# Designing a minibinder against a Chitinophagaceae response regulator

A phenylalanine stood out from a helix of the target, with a cluster of aspartates on one side and a partly hydrophobic loop nearby. The target was a response regulator receiver domain-containing protein from Chitinophagaceae, and the binder was an 84-residue miniprotein. All structures and binding effects described here were predicted by computation, not measured.

Target sequence: MTKSTIVYADDDLDDLFIVEQAFAPFADQINLVHVPDGHVALKTLKKLCADGDEPCLVLLDMNMPVMDGRQTLMEMRRLEQLCNIPVAIFTTSSSISDQRFAQEWNARYFTKPLAYEELQQLARTFVRICADEVEK

Starting binder sequence: MKSLIRFLSFLLVKVKKEDFEFVGEMLPRFRKKVQRVVEDEEERKKLYELIEKLAESLKKKDKEKSEEYINELKDYVIEIMRRQ

Predicted structure:
């Protein structure tokens, strides 16, 4: 049995810790790979795809140093090897312009919840998105 | 600042499950985040005082007091956010 890979791009290590806790029940199904910015995200995604380990989902924070989520999503959609990987924007802001941007670039949009129980539910949703992608 | 509230929400879930030792082990991590995120010295001092009270209640395995102090921490963080 091969675990599916979700790449999580976020520079906030405390949010990372809490997200890792929310994904812990799915550790037998999901390998959660963390990257701290869009530059490392693109490099990691290219390597995973070249190695035959294409991620089933990228969780992408909008506010990252070096290369932010907007630039990262746009670059992913422009690169033939990455353009079909499902992306979920996962960010603190609920800006309408960011939601429209996500829709325009074929990404789902999720606001980071304040309640941990809601984050646990989102982790289940992300695993479901990943499972649906793998079945294709 | 919202990340402080998310962390406290996580701790509250763990206190409700009576994971007192685990929550206590997480308090240094939360304290460090307060130090990085909260610039005002008086606001940090009040948060540190509440953290100390929470630590005491966790050592005593006092579920009701531990929940109370976590909620006081959350309320104060929200108050700080509203000042901005």

That phenylalanine, target F17, met both helix 1 and helix 2 of the binder. The target's aspartates were D12, D14 and D15, and its loop ran from K112 to A115, leading into Y116. Each trial was made from, and compared with, the best design so far, called the parent.

## Trial 1: R29H

The R29H variant, set against the parent, was a weaker predicted binder. On binder helix 2, R29 had formed a salt bridge with target D14, hydrogen-bonded to the backbone of target L13 and rested against F17. Histidine made no steady contact, probably because it was too short and mostly uncharged. The parent was kept.

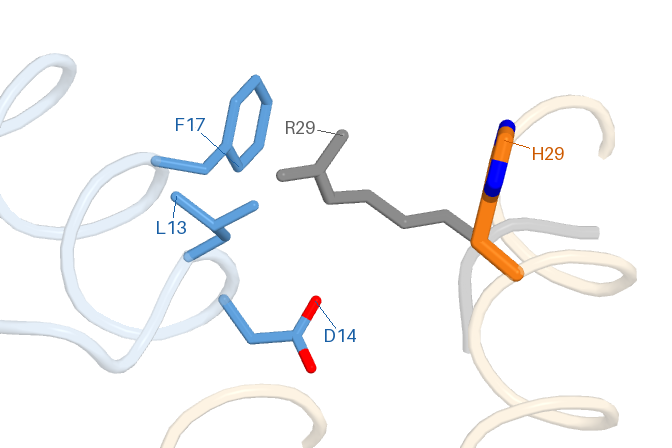
R29H beside target L13, D14 and F17, with the old side chain gray, the new one orange and target residues blue. Each close-up shows one of several predicted models, with close polar atoms joined by dashes; the text follows the consensus of the predictions, so the two can differ.

## Trial 2: S9I

For the S9I variant, the interface was predicted to bind far worse. S9, on binder helix 1, had hydrogen-bonded to the backbone of target Y116, whereas isoleucine leaned on target L114. Binder K2 also lost touch with L114, and binder V13 with target E117. A side chain branching so near the backbone may have disturbed how the helix sat. Serine stayed.

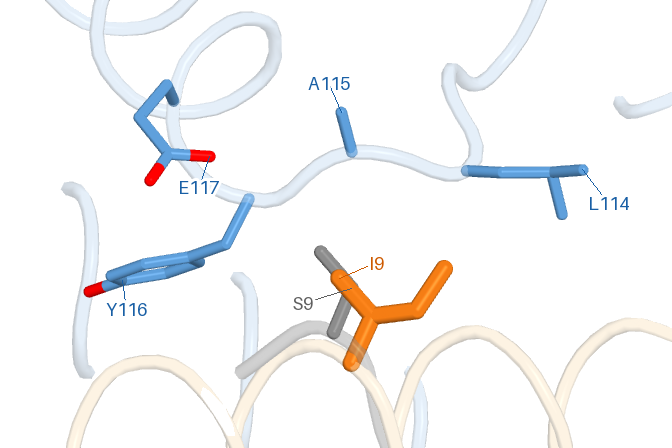
S9I with target L114, A115, Y116 and E117.

## Trial 3: R6F + R29M

Replacing two arginines, R6F + R29M in the binder greatly weakened predicted binding. R6, on helix 1, had paired with target D15 and lain along target K112, P113 and L114, while R29 had paired with target D14. The variant could not be placed reliably and was dropped. Removing two positive charges opposite an acidic patch was a plausible cause, though their effects could not be separated.

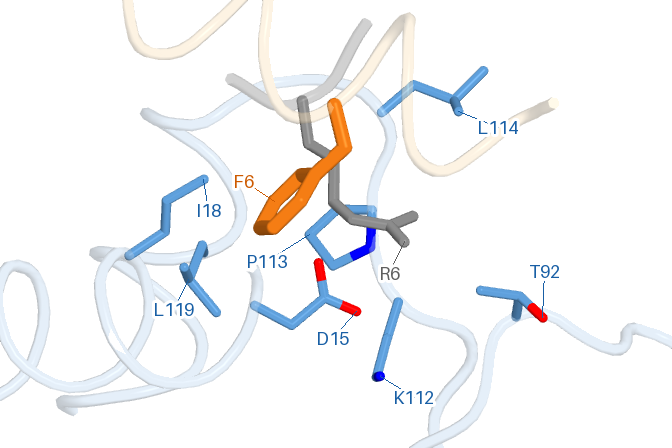
R6F with target D15, I18, T92, K112, P113, L114 and L119.

## Trial 4: M26L

Predicted binding to the target after M26L improved. Methionine and leucine at this helix 2 position both lay against target F17, and elsewhere binder R6 gained a hydrogen bond to target T92. The less flexible leucine may have offered the aromatic ring a better-defined hydrophobic surface. M26L was carried forward.

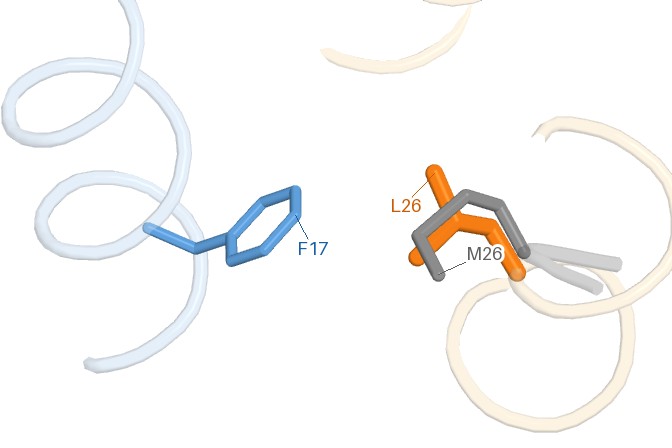
M26L with target F17.

## Trial 5: R6S + K33Y

Set against the parent, the R6S + K33Y variant was predicted to be a far weaker binder. R6 had engaged target D15, T92 and the loop, while K33 on binder helix 2 had formed salt bridges with target D12 and D14. No dependable arrangement of the complex emerged, so lost charge pairing was only a likely explanation. Neither substitution was kept.

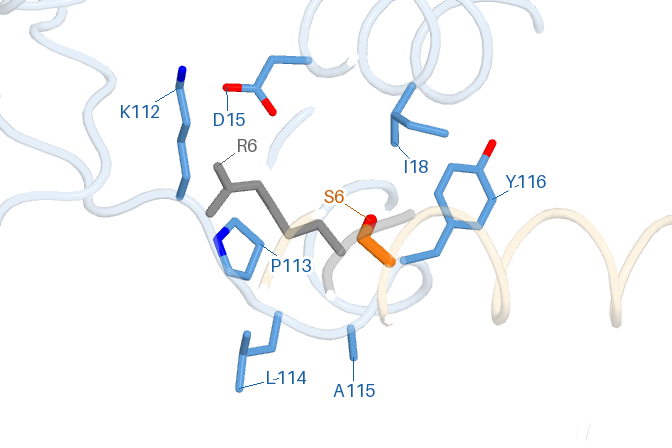
R6S with target D15, I18, K112, P113, L114, A115 and Y116.

## Trial 6: R6W

For the R6W variant, the modelled interface bound far worse. Tryptophan touched target D15, V19, F90, K112 and L119 and hydrogen-bonded to the P113 backbone, but gave up the D15 salt bridge and the T92 hydrogen bond. Binder F7 and R29 both gained contact with target D14, while losing target I18 and the L13 backbone bond, respectively. The new hydrophobic contacts apparently could not replace arginine's polar ones, and R6 stayed.

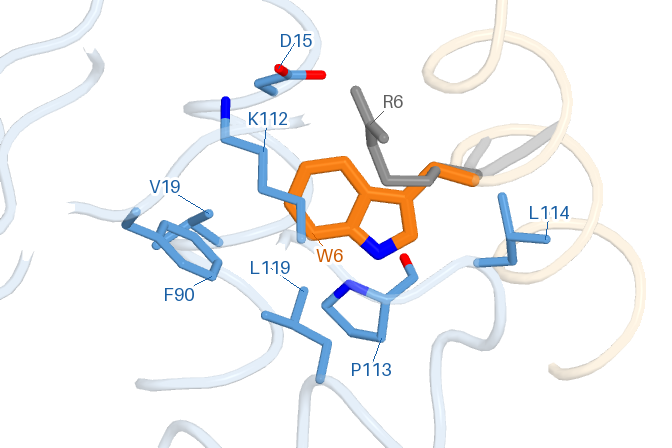
R6W with target D15, V19, F90, K112, P113, L114 and L119.

## Trial 7: S9M + K33S

Altering both contact helices, S9M + K33S in the binder strengthened predicted binding. Position 9 traded its contact with target A115 and its bond to the Y116 backbone for packing against L114. Position 33 traded salt bridges with target D12 and D14 for a hydrogen bond to D14, and binder S3 gained one to D12. Binder R29 lost its salt bridge, and binder K2 and V13 let go of target L114 and E117, respectively.

Unbranched methionine may have fitted where isoleucine had not, but the contacts did not clearly explain the gain, and neither substitution could be credited alone. Both were carried forward.

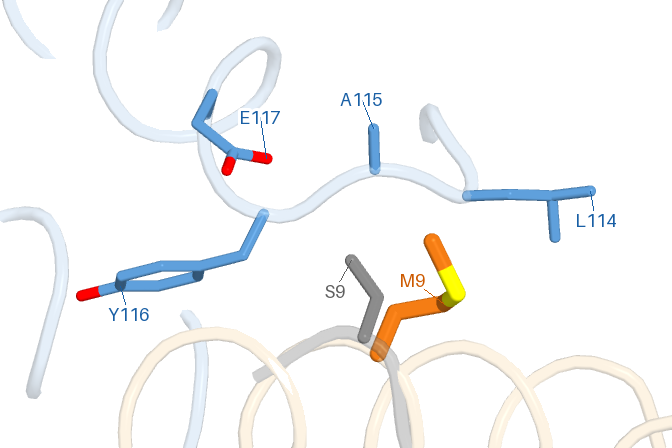
S9M with target L114, A115, Y116 and E117.

## Trial 8: V13L

Binding to the target after V13L was predicted to fall. On binder helix 1, valine had touched target Y116, and leucine reached both Y116 and E117. Binder R29, however, lost its hydrogen bond to the backbone of target L13. The longer side chain may have nudged the binder at the expense of helix 2. Valine was retained.

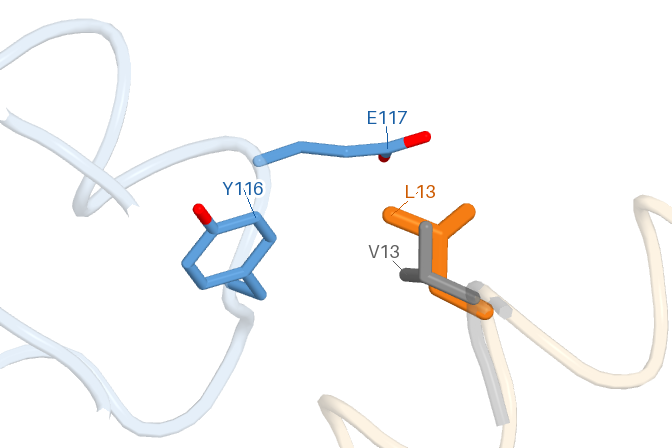
V13L with target Y116 and E117.

## Trial 9: L4N + V13I

The L4N + V13I variant was a far weaker predicted binder than the parent. On binder helix 1, L4 had only grazed target D14, and V13 had rested on target Y116. The variant's placement was too uncertain to assign contacts. Asparagine, a poor helix former, might have unsettled the helix, or isoleucine might have crowded Y116. Both were discarded.

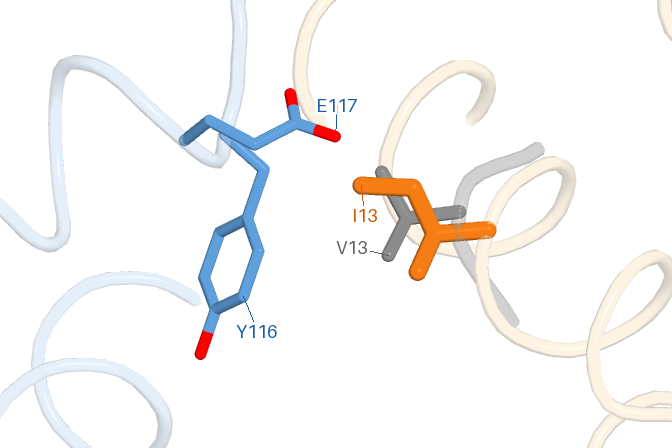
V13I with target Y116 and E117.

## Trial 10: V37K

For the V37K variant, the interface was computed to bind better. Valine at this helix 2 position had made no lasting contact with the target. Lysine formed salt bridges with target D12 and D14, probably because it supplied both the reach and the positive charge that suited the aspartate cluster. V37K joined the parent.

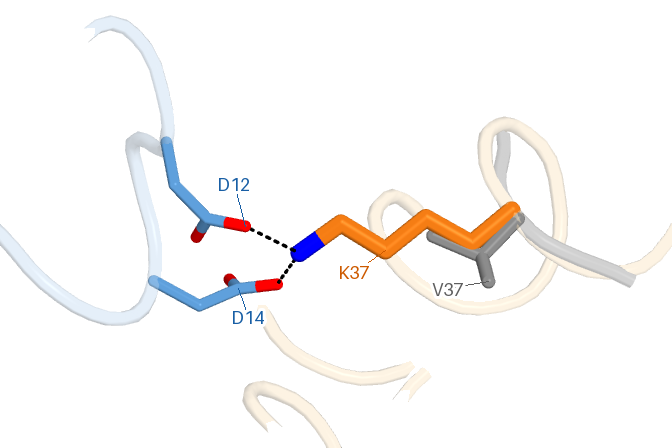
V37K with target D12 and D14.

## Trial 11: R29F + R36E

Confined to helix 2, R29F + R36E in the binder left predicted binding about as it was. R29 had lain against target F17, and phenylalanine lay against target L13 and D14 instead. R36 had merely brushed those two residues, and glutamate made no steady contact. Binder F7 gained target I18. Neither arginine held a salt bridge in this parent, which may explain the tolerance. The pair was not adopted.

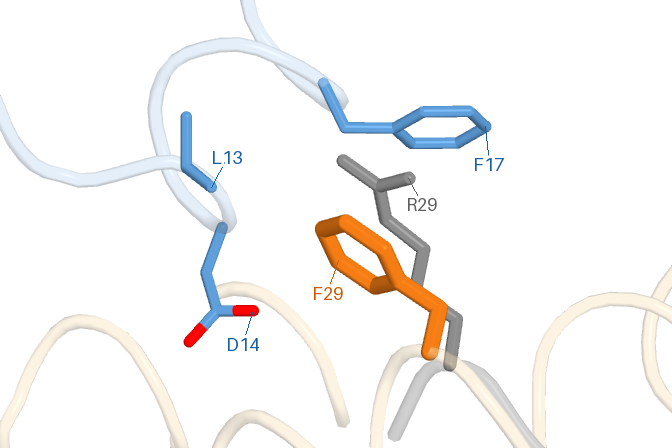
R29F with target L13, D14 and F17.

## Trial 12: F7Y + L26W

Predicted binding after F7Y + L26W was reduced. Tyrosine on binder helix 1 kept F7's contacts with target D14 and F17 and added I18, while tryptophan on helix 2 still met F17. However, binder R6 and F10 lost target I18, and binder M9 lost target L114. The combined bulk around F17 may have displaced these neighbours. The parent stood.

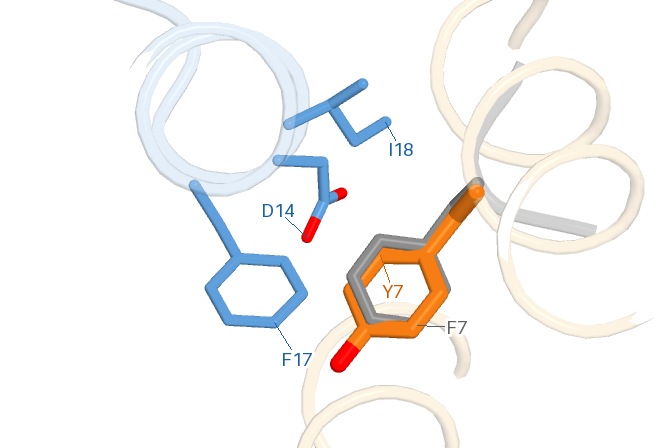
F7Y with target D14, F17 and I18.

## Trial 13: S33W

The S33W variant, set against the parent, was a much weaker predicted binder. Like serine, tryptophan hydrogen-bonded to target D14, and it also pressed against that residue. Binder S3 lost its bond to target D12, binder F7 shifted from target D14 to I18, and binder R6 lost I18. The large ring seemed to disrupt the arrangement around the aspartates, and serine was kept.

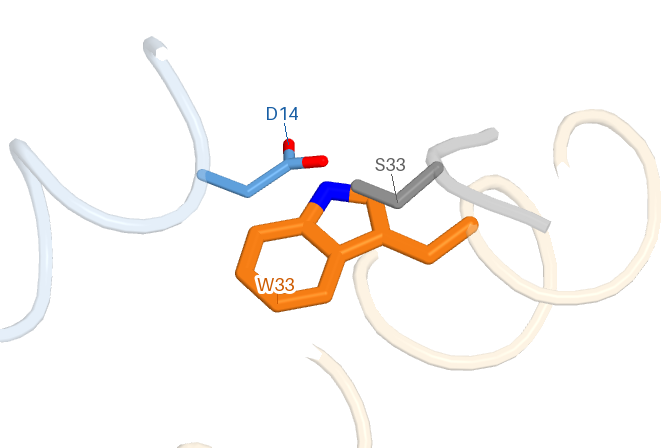
S33W with target D14.

## Trial 14: R6E

For the R6E variant, the interface was expected to bind far worse. Glutamate put a negative charge beside target D15, where arginine had made a salt bridge. Of arginine's other target contacts only L114 remained, and binder M9 lost its own contact with L114. Repulsion from D15 probably outweighed any relief from removing a positive charge near target K112. The substitution was rejected.

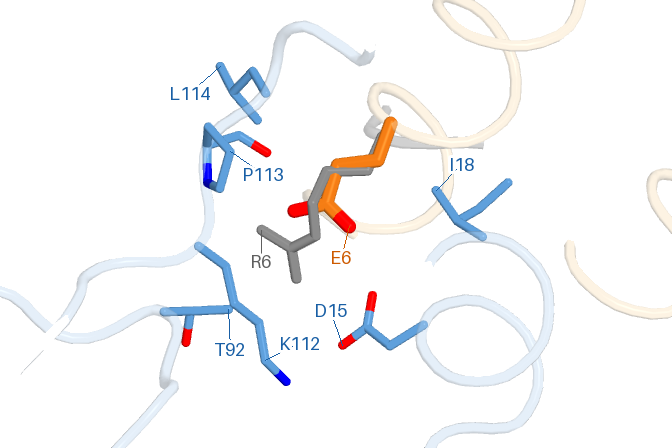
R6E with target D15, I18, T92, K112, P113 and L114.

## Trial 15: S3K

Adding a charge early in helix 1, S3K in the binder sharply weakened predicted binding. Lysine replaced serine's hydrogen bond to target D12 with a salt bridge and also touched D15. Binder R6 lost target T92 and I18, bonding to the P113 backbone instead. That rearrangement may have cost more than was gained, even with new contacts from binder F7 to target I18 and binder M9 to target A115. S3 remained.

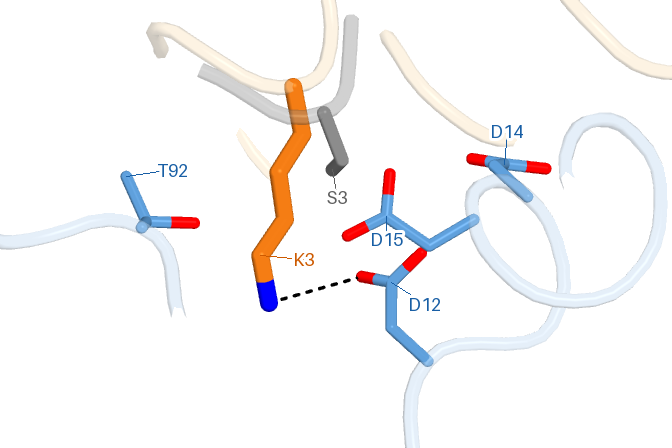
S3K with target D12, D14, D15 and T92.

## Trial 16: R6H

Computed binding to the target after R6H declined. Histidine hydrogen-bonded to target D15 and still touched K112 and L114, but lacked arginine's salt bridge and its reach to I18, T92 and P113. Binder I5 and M9 both lost target L114. Keeping a polar link to D15 may explain why the penalty was smaller than for tryptophan or glutamate. Arginine was retained.

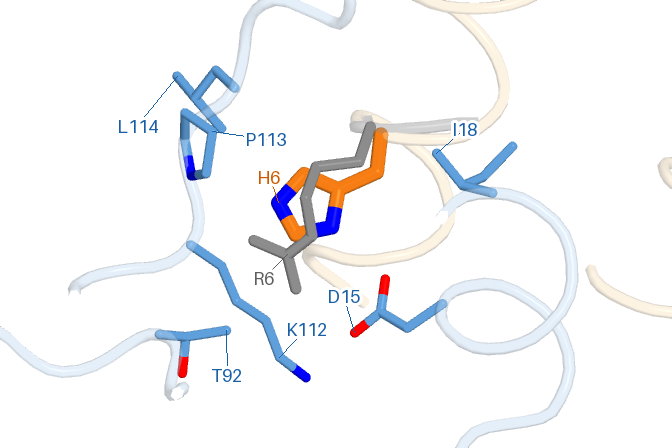
R6H with target D15, I18, T92, K112, P113 and L114.

## Trial 17: K2N + L4M

The K2N + L4M variant was predicted to be roughly equivalent to the parent as a binder. At the start of helix 1, asparagine touched target T92 as lysine had, and methionine skimmed target D14 as leucine had. Binder R36 gained contact with target L13. These peripheral contacts apparently did not require the original side chains. The parent was left unchanged.

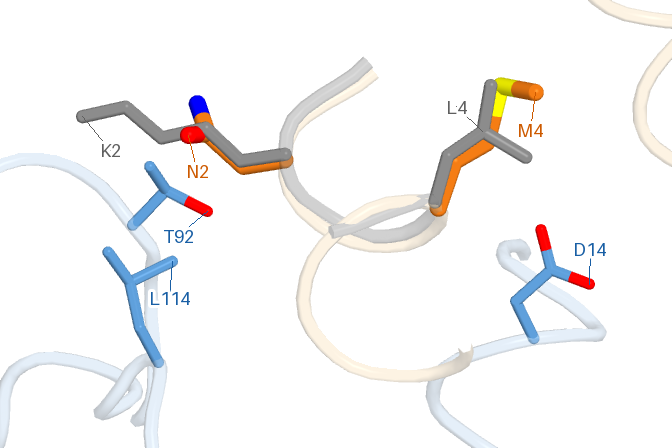
K2N + L4M with target D14, T92 and L114.

## Trial 18: L4W

For the L4W variant, the modelled interface bound much worse. Where leucine had hardly reached target D14, tryptophan lay against it and formed a hydrogen bond. Binder S3 gained target D15, but binder F7 moved from target D14 to I18, R6 lost target I18, and M9 lost target L114. As with S33W, a bulky ring at D14 seemed to make its own contacts at the expense of others. It was not kept.

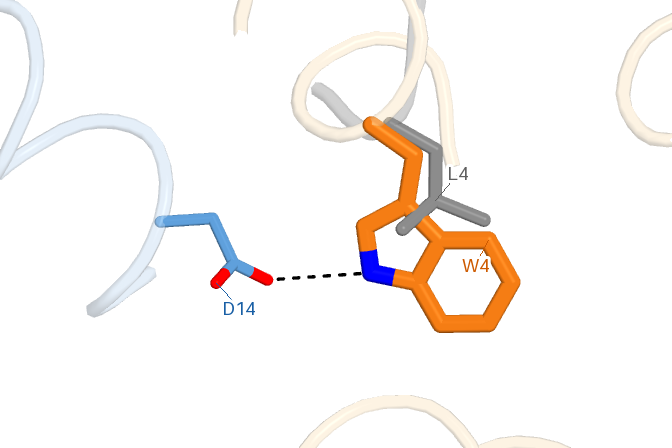
L4W with target D14.

## The final design

The best design was the parent established in trial 10, carrying S9M + M26L + K33S + V37K. It was predicted to bind far better than the starting design, and its interface was modelled with confidence.

Final binder sequence: MKSLIRFLMFLLVKVKKEDFEFVGELLPRFRKSVQRKVEDEEERKKLYELIEKLAESLKKKDKEKSEEYINELKDYVIEIMRRQ

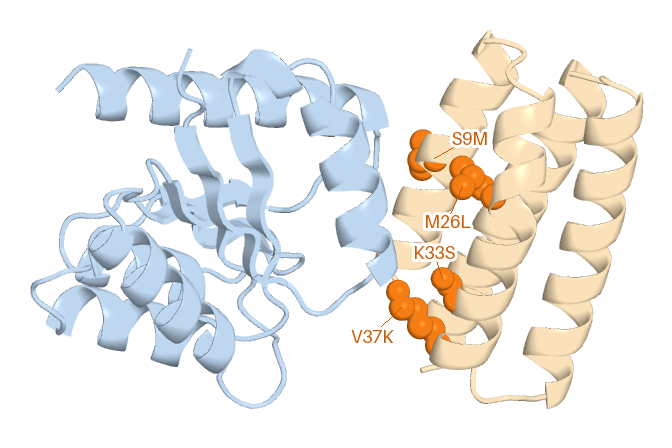
The final complex, with the target pale blue, the binder pale orange and side chains that differ from the start as orange spheres.

## What this target wants from a binder

The predictions most consistently favored arginine at binder position 6, where it paired with target D15, hydrogen-bonded to T92 and lay along I18 and the loop. Every variant that replaced it fared worse. For target D12 and D14, they favored lysine at binder position 37 and small hydrogen-bonding serines at 3 and 33. Positive charge depended on placement, since lysine at position 3 was strongly disfavored.

The favored hydrophobic face set binder F7, F10 and L26 around target F17, binder I5 and M9 against target L114, and binder F10 and a compact V13 against target Y116. Of these, I5 and F10 were never varied, and M9 was tested only alongside K33S. Binder positions 2, 4, 29 and 36 tolerated particular paired substitutions, although histidine at 29 was disfavored when arginine there held a salt bridge.

The predictions argued against an acidic residue at binder position 6, isoleucine at 9, larger side chains at 13, enlarging 7 and 26 together, and tryptophan at 4, 6 or 33. New contacts were often a poor trade when they displaced those the binder already made.